How does an antibody grip a surface where greasy side chains lie among charges and exposed backbone? This site, on an archaeal DUF6884 domain-containing protein, mixes helices, strands and loops, and covering any of its polar groups means making up for the water they lose.

The target: MITIKVALVTACGAKKENTPQPAGKLYKSSRIRHLYRRSKELGLPFYILSAKYGLVNADTVIEPYDKVMTPERAAELLPQVREVIKNFDLIIFYKGGARKEYRELIEKACKETGTRLISFGYGNMGDIRNLDKILEGALYGI

The starting antibody Fv, with chains VH and VL: VH: EVQLQQSGAELVRPGASVKLSCTASGFTFTDYSIHWVKQRPEQGLEWIGRIYAKNGNTRYAPKFQDKATITADTSSNTAYLQLSSLTSEDTAVYYCTRPNLKSNGGLAYWGQGTTLTVSS VL: DIQMTQTTSSLSASLGDRVTISCRASQDISSNLNWYQQKPDGTVKLLIYYADVLASGVPSRFSGSGSGTDYSLTISNLEQEDIATYFCQQSQSFTTTFGGGTKVEIK

Backbone model:
Amino acid sequence: MITIKVALVTACGAKKENTPQPAGKLYKSSRIRHLYRRSKELGLPFYILSAKYGLVNADTVIEPYDKVMTPERAAELLPQVREVIKNFDLIIFYKGGARKEYRELIEKACKETGTRLISFGYGNMGDIRNLDKILEGALYGI
Amino acid sequence: EVQLQQSGAELVRPGASVKLSCTASGFTFTDYSIHWVKQRPEQGLEWIGRIYAKNGNTRYAPKFQDKATITADTSSNTAYLQLSSLTSEDTAVYYCTRPNLKSNGGLAYWGQGTTLTVSS
Amino acid sequence: DIQMTQTTSSLSASLGDRVTISCRASQDISSNLNWYQQKPDGTVKLLIYYADVLASGVPSRFSGSGSGTDYSLTISNLEQEDIATYFCQQSQSFTTTFGGGTKVEIK
Repeated sequence: MITIKVALVTACGAKKENTPQPAGKLYKSSRIRHLYRRSKELGLPFYILSAKYGLVNADTVIEPYDKVMTPERAAELLPQVREVIKNFDLIIFYKGGARKEYRELIEKACKETGTRLISFGYGNMGDIRNLDKILEGALYGI
Repeated sequence: EVQLQQSGAELVRPGASVKLSCTASGFTFTDYSIHWVKQRPEQGLEWIGRIYAKNGNTRYAPKFQDKATITADTSSNTAYLQLSSLTSEDTAVYYCTRPNLKSNGGLAYWGQGTTLTVSS
Repeated sequence: DIQMTQTTSSLSASLGDRVTISCRASQDISSNLNWYQQKPDGTVKLLIYYADVLASGVPSRFSGSGSGTDYSLTISNLEQEDIATYFCQQSQSFTTTFGGGTKVEIK
């Protein structure tokens, strides 16, 4: 019997709270906070792709920071991102608000681990409210 | 040695229904979806739909929503494609196929195809 | 639905040529693009998934590229056995769709 391991992922935001917070609460982003709430409602592991920390669990308390995801930084983070991704069969990536460097990093990590990547957001398979339907479609199409 | 063995060719009259079968071996039938693909003569591949046999969940392409019914029998490891109200447009080869977990929705294993001819 | 377009329906090339087949999606599919080879006898084989990852047993003369909406399949040295029709498929949507196919012939 196969149990499909799924994680929800989105890119970090620019504006942050001033004190250490769980990663899901650090960013002053309605997108990230909505995803965090939905992940808890659905029992989904949620990770945020951070220019400083790499792929970090949303429940992990992290320090505020001011680092930009450059192509060079993405290359530095790839090994860490790959190590987290390899634990999952499926990544559901909310691509709204994600700059090219974030999208390319998660795509590369998923390709290298053989992990399926499904992207949604902004006119692609609906919005965050549809996450339960996106999860269902992904799980039963394997 | 994953295998998908399909039922034999069918010749049917317009207005009838037909039920095509796809029997799986070499893997746990309830762990994967089974997909159906249509190919009309000298034409491309069209995805019809799929079934996840563990819970019977199905999904269909919009154009096949009222034409096709996909079912599965877990006791015989067999998926079925039923086509109703047949017309000449249904004359085609029908494939069953299964993805790999790591092939990103790529359909890695294919049955041999079943030729359906709808003729008056 | 996401539409997949292969504008070239057939092409002729010589043995040893580099052949490139194009595929365009109606919207961004985030590299969820797979390629298939269908031989004249009807046999269908997955060649490439994730836009550029070779499926098991596929010769290295096949490669894939592209991102976003634009994707390509390349055969670096065309061989007789590569006479086939090539289809792209998007797996981003749960109603997966195929391109119309590109038939490759030896001239």

Numbering runs sequentially along each chain. Every structure and every verdict on binding here comes from computed predictions of the interface, not from measurement.

We begin with three replacements in the first VL loop. VL D28 forms a salt bridge with target K95, VL S31 grazes target E107 and K111, and VL N32 hydrogen-bonds to the backbone of target L117. Should VL D28F, S31D and N32L together keep, gain or lose binding? They are predicted to lose a great deal, and the starting design stands. No reliable pose emerges. Removing polar partners and putting an acid near E107 could both hurt, but we cannot separate the effects.

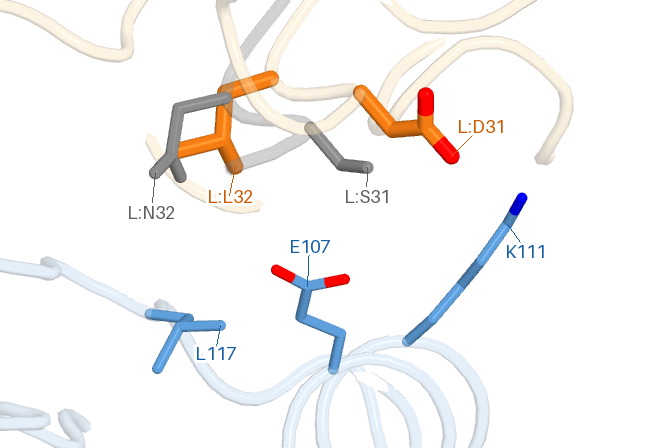
VL N32L and S31D near target E107, K111 and L117, with old side chains gray, new ones orange and target residues blue. In every panel, a dashed line is a polar contact in that particular model; the text counts only contacts that most of the models share.

VL T96, in the third loop, makes no lasting contact. Could VL T96Y give a tighter hold? Yes, the predicted hold is tighter, and this becomes the best design so far. The tyrosine hydrogen-bonds to target R116, probably because its long aromatic side chain spans a gap that threonine cannot.

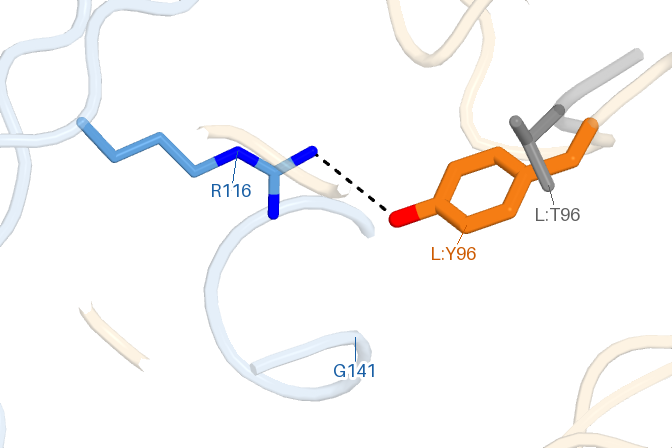
VL T96Y with target R116 and G141.

VH K54, in the second loop, only brushes target M1 and I2. Is VH K54S a neutral change? Yes, it is predicted to be about neutral, and we keep the lysine. Serine makes no steady contact, which suggests that the original touch contributes little.

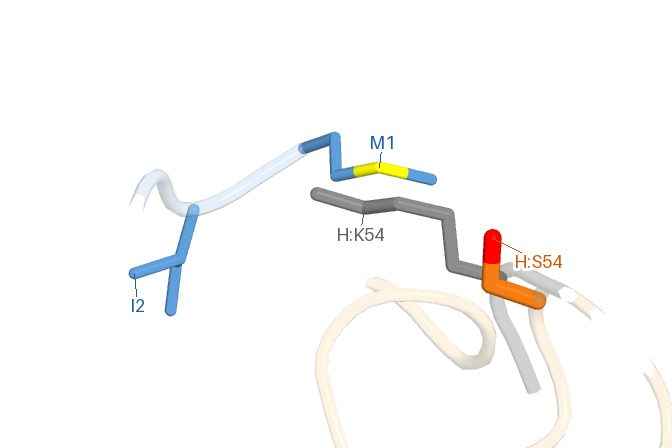
VH K54S with target M1 and I2.

Next door, VH N55 hydrogen-bonds to target Y140. How does binding shift, if at all, with VH N55D? The prediction hardly moves, so asparagine stays. Aspartate keeps the bond and also packs against Y140, but the hydrogen bonds from VH N57 to target E136 and from VL Y96 to target R116 disappear. Gains and losses may cancel.

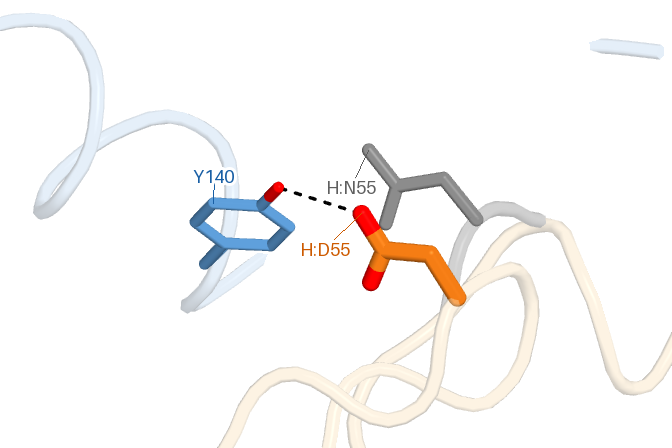
VH N55D with target Y140.

VH D31 lies against target M1 and I2 and bonds to the I2 backbone. VH N57 bonds to target E136 and rests on Y140, while VL F94 covers target I118, I134, G137 and A138. Is there any benefit from combining VH D31N, VH N57L and VL F94V? None: the set is a large predicted liability and is dropped. The model finds no convincing pose. Leucine cannot bond to E136 and valine would cover less of the nonpolar patch, but neither is tested alone.

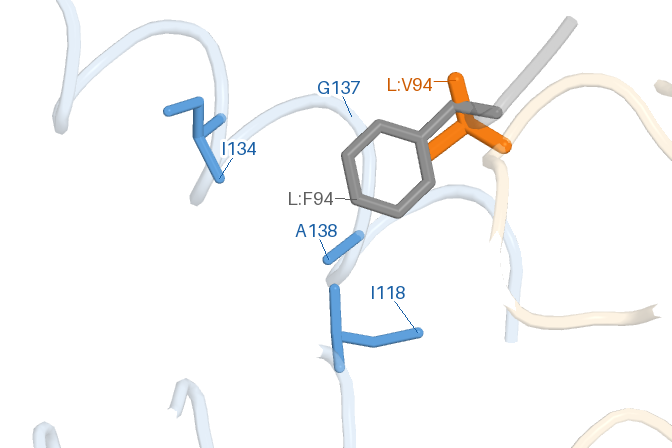
VL F94V with target I118, I134, G137 and A138.

VH L101, in the third loop, rests on target I142, and VL Y96 bonds to target R116. VL Y50, in the second loop, packs against target C110 and K111, with hydrogen bonds to K111 and the backbone of T115 and L117. Do VH L101Y, VL Y50F and VL Y96F give better affinity than the best design so far? Yes, predicted affinity improves, and all three are carried forward.

VH Y101 now reaches target I2 and I4 as well as I142. VL F50 packs against target C110, K111 and L117, while VL F96 only skims R116. VH N104 gains a backbone bond to R116, and VL V53 leaves K111. Broader nonpolar packing may outweigh the lost hydroxyl bonds, though no single replacement can take the credit.

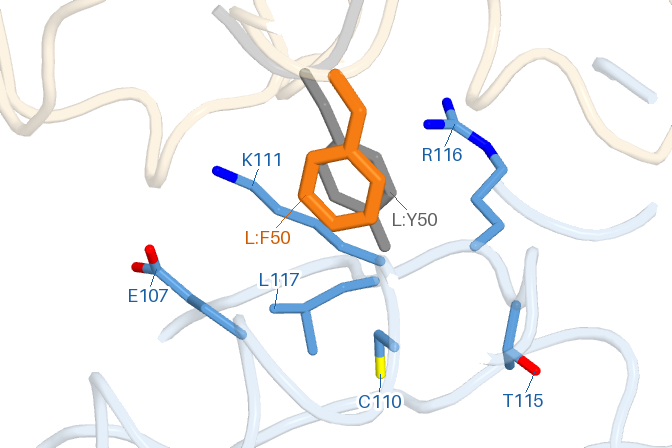
VL Y50F with target C110, K111, T115 and L117.

VH G105, also in the third loop, is in slight contact with target R116. Would you expect VH G105P to keep, gain or lose binding? It is predicted to lose heavily, so glycine remains. Proline does pack against R116, and VH N55 against target Y140, but VH D31 leaves target M1 and I2, and VH S33 loses its bond to the target G141 backbone. The rigid ring may deny the loop a shape that glycine allows.

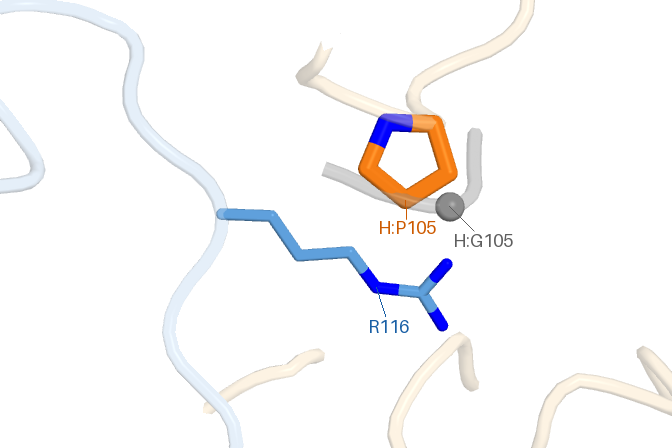
VH G105P with target R116.

VH Y52 leans on target Y140, and VL S93 grazes target M125. VH N104 packs against target R116, bonds to it through the backbone, and also bonds to the L117 backbone. Could VH Y52F, VH N104L and VL S93Q tighten the hold? No, the modelled hold is far looser, and we discard them.

VH F52 stays on Y140 and VL Q93 finds no steady partner. VH L104 keeps the R116 contacts and adds target I142, but gives up the L117 bond. VH R50 and N55 lose their bonds to Y140, even as VH R59 gains a salt bridge with target E136. The lost hydrogen bonds may be the cost, though the blame cannot be assigned.

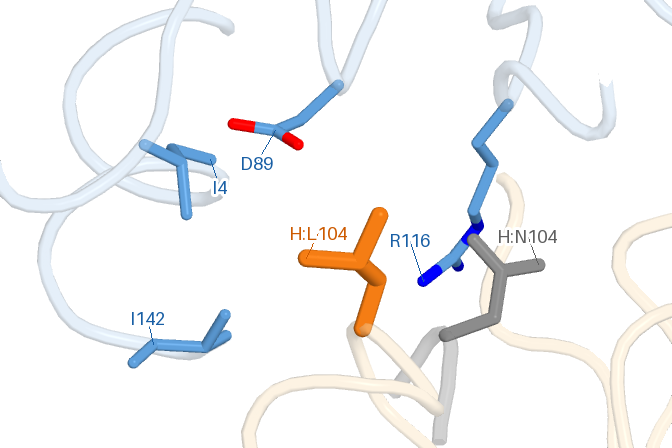
VH N104L with target R116 and I142, the old binder superposed on the new pose.

VH S103, in the third loop, has no steady partner on the target. Is VH S103R neutral for binding? No, it is predicted to be highly detrimental and is not kept. No dependable pose results. A bulky positive side chain may be unwelcome near target R116, but there are no contacts to confirm that.

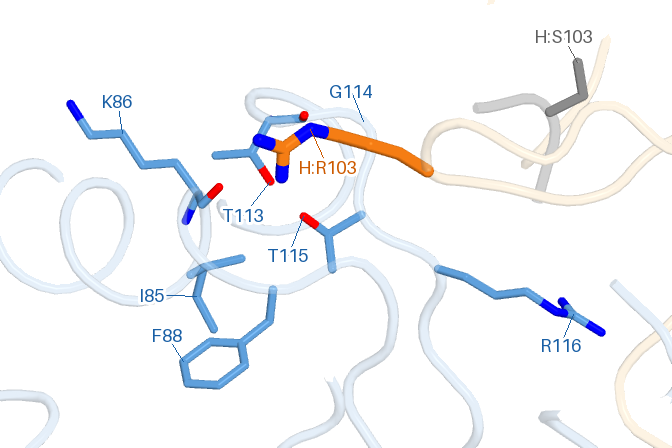
VH S103R near target T113, G114 and R116, superposed on the earlier pose.

VH R50, in the second loop, packs against target Y140 and bonds to its backbone. VH G105 skims target R116, and VL F50 lies against target C110, K111 and L117. Which way does binding shift with VH R50P, VH G105P and VL F50L? The prediction shifts sharply downward, and all three are set aside. The complex has no trustworthy pose. Since G105P is costly alone, this round says little about the other two.

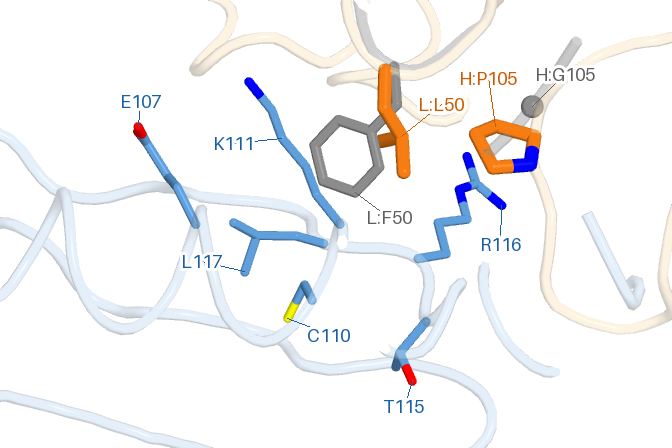
VL F50L and VH G105P with target C110, K111, R116 and L117.

VH Y52 rests on target Y140, VH K102 brushes target T113 and G114, and VL Q92, in the third loop, bonds to the backbone of target S119. Any benefit from VH Y52V, VH K102Q and VL Q92L? None is predicted; the combination is a severe liability and is rejected. The model cannot place the binder with confidence. Losing a ring beside Y140 and losing a partner for S119 are both plausible causes.

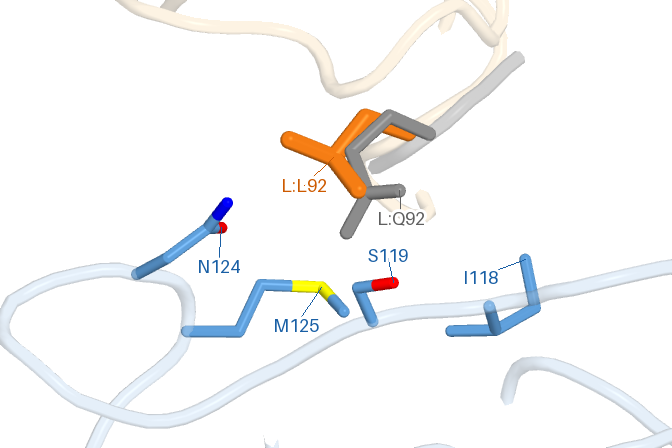
VL Q92L with target I118, S119, N124 and M125, superposed on the earlier pose.

Now take VL F50 by itself, seated on target C110, K111 and L117. Does VL F50L give better affinity than the best design so far? No, predicted affinity is far poorer, and phenylalanine stays. There is no reliable pose to inspect. Both tyrosine and phenylalanine sit well here, so this surface probably needs a broad, flat ring that branched leucine cannot imitate.

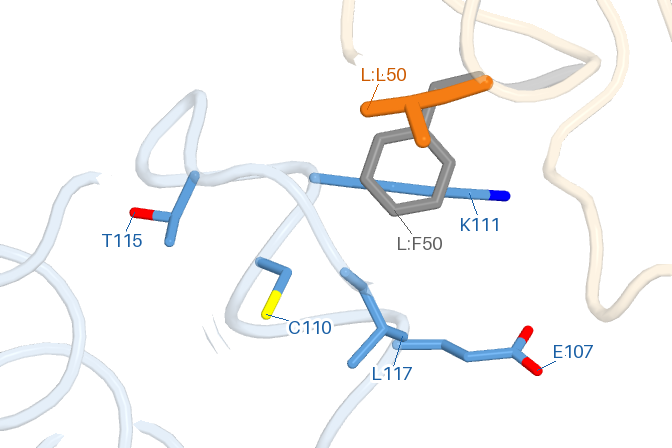
VL F50L with target C110, K111 and L117, superposed on the earlier pose.

Return to VL Q92 and its bond to the target S119 backbone. Is VL Q92D likely to keep, gain or lose binding? It is predicted to lose binding, so we retain glutamine. Aspartate bonds to target Y122 instead, as does VL Q27, and VH Y101 picks up target D89, but VL F94 slips off target M125. Being shorter and unable to donate a hydrogen bond, aspartate seems a poor substitute beside that strand.

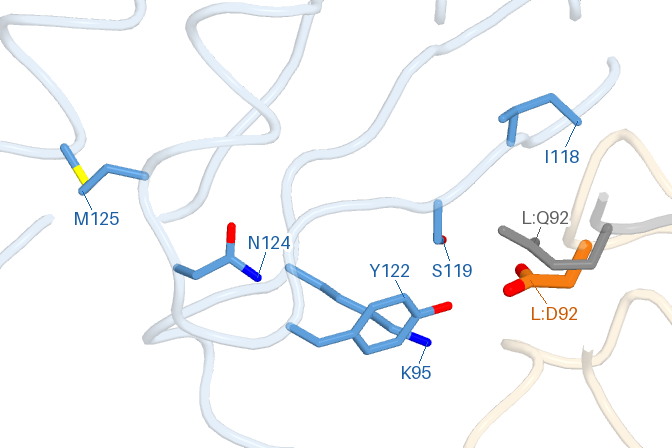
VL Q92D with target S119, Y122 and M125.

VL Q27, in the first loop, now just grazes target N124. Could VL Q27S tighten the hold? No, the predicted hold stays similar, and the replacement is not adopted. Serine has no lasting contact, so this edge of the interface appears to matter little.

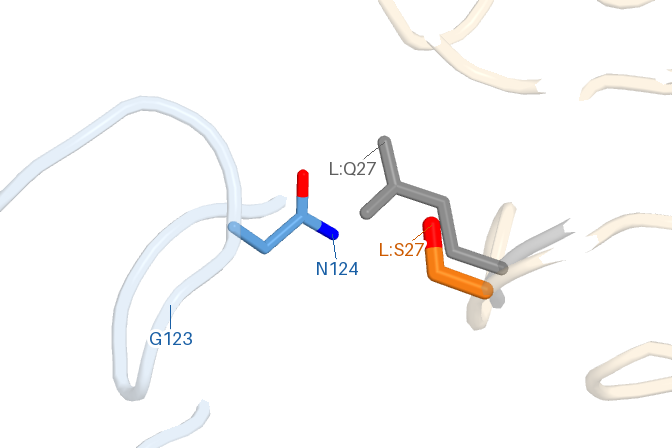
VL Q27S with target G123 and N124.

VH Y32, in the first loop, lightly touches target I2 and I142. Is VH Y32E a neutral change? No, it is predicted to be beneficial, and it joins the best design so far. Yet glutamate has no steady partner. Elsewhere, VL S30 bonds to target K95, VL F50 gains a backbone bond with target K111, and VL V53 packs against K111 again, while VH D31 leaves target M1 and VH S33 leaves G141. The binder may settle toward its VL side, but local contacts do not explain the gain.

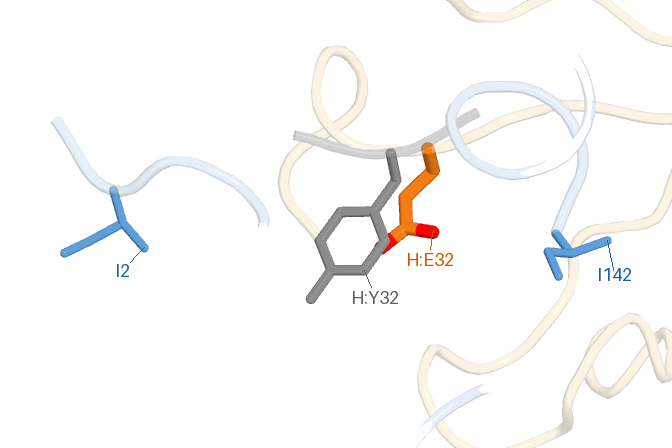
VH Y32E with target I2 and I142.

With VH E32 in place, VH S103 still has no steady contact. How does binding shift with VH S103R in this setting? It shifts far downward in the prediction, and serine stays. This time there is a pose, in which arginine merely brushes target G114 and R116. VL N32 gains a bond to the target L117 backbone, but the bonds from VH N57 to target E136 and VL F50 to target K111 are lost. In both settings, the likely problem is added bulk and positive charge with no good partner.

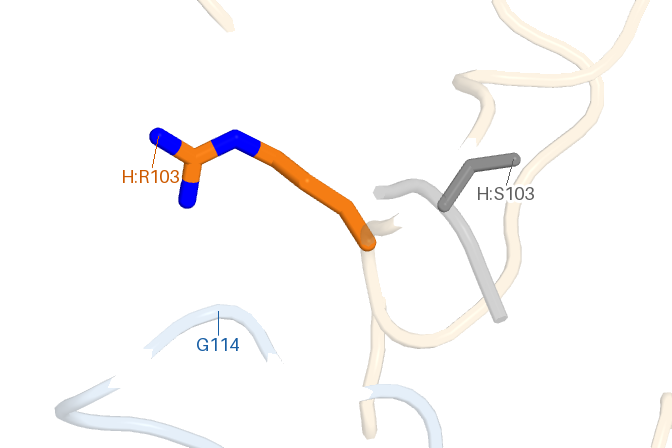
VH S103R with target G114.

The best design overall carries VH Y32E, VH L101Y, VL Y50F and VL T96F, the last reached by way of tyrosine. It has a confidently modelled interface and is predicted to bind far better than the start.

Its sequence: VH: EVQLQQSGAELVRPGASVKLSCTASGFTFTDESIHWVKQRPEQGLEWIGRIYAKNGNTRYAPKFQDKATITADTSSNTAYLQLSSLTSEDTAVYYCTRPNYKSNGGLAYWGQGTTLTVSS VL: DIQMTQTTSSLSASLGDRVTISCRASQDISSNLNWYQQKPDGTVKLLIYFADVLASGVPSRFSGSGSGTDYSLTISNLEQEDIATYFCQQSQSFTFTFGGGTKVEIK

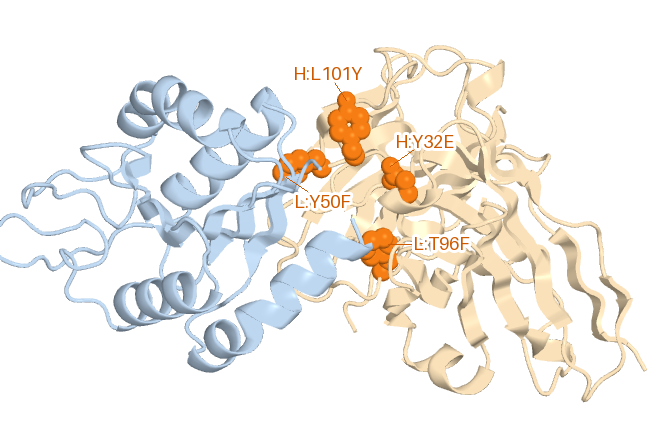
The whole final complex, target pale blue and binder pale orange, with side chains that differ from the start as orange spheres.

So what does this target want? The predictions favor aromatic rings on its nonpolar surfaces: VL F50 against target L117 and the stems of E107 and K111, VL F94 over target I118, I134, G137 and A138, and VL F96 against target I142. VH Y52, R50, N55 and N57 surround target Y140. The ring at VL 50 has the most direct support, while several others are tested only in groups.

Around these, the favored design meets target K95, R103 and K111 with the acids VL D28 and D52, and offers hydrogen bonds from VL Q92 to the target S119 backbone, VH N104 to the L117 backbone, and VH N57 to E136. Glutamate is favored over tyrosine at VH 32, while VH 54 and VL 27 tolerate serine. The predictions argue against leucine at VL 50, aspartate at VL 92, arginine at VH 103 and proline at VH 105, and for caution in swapping several established contacts at once.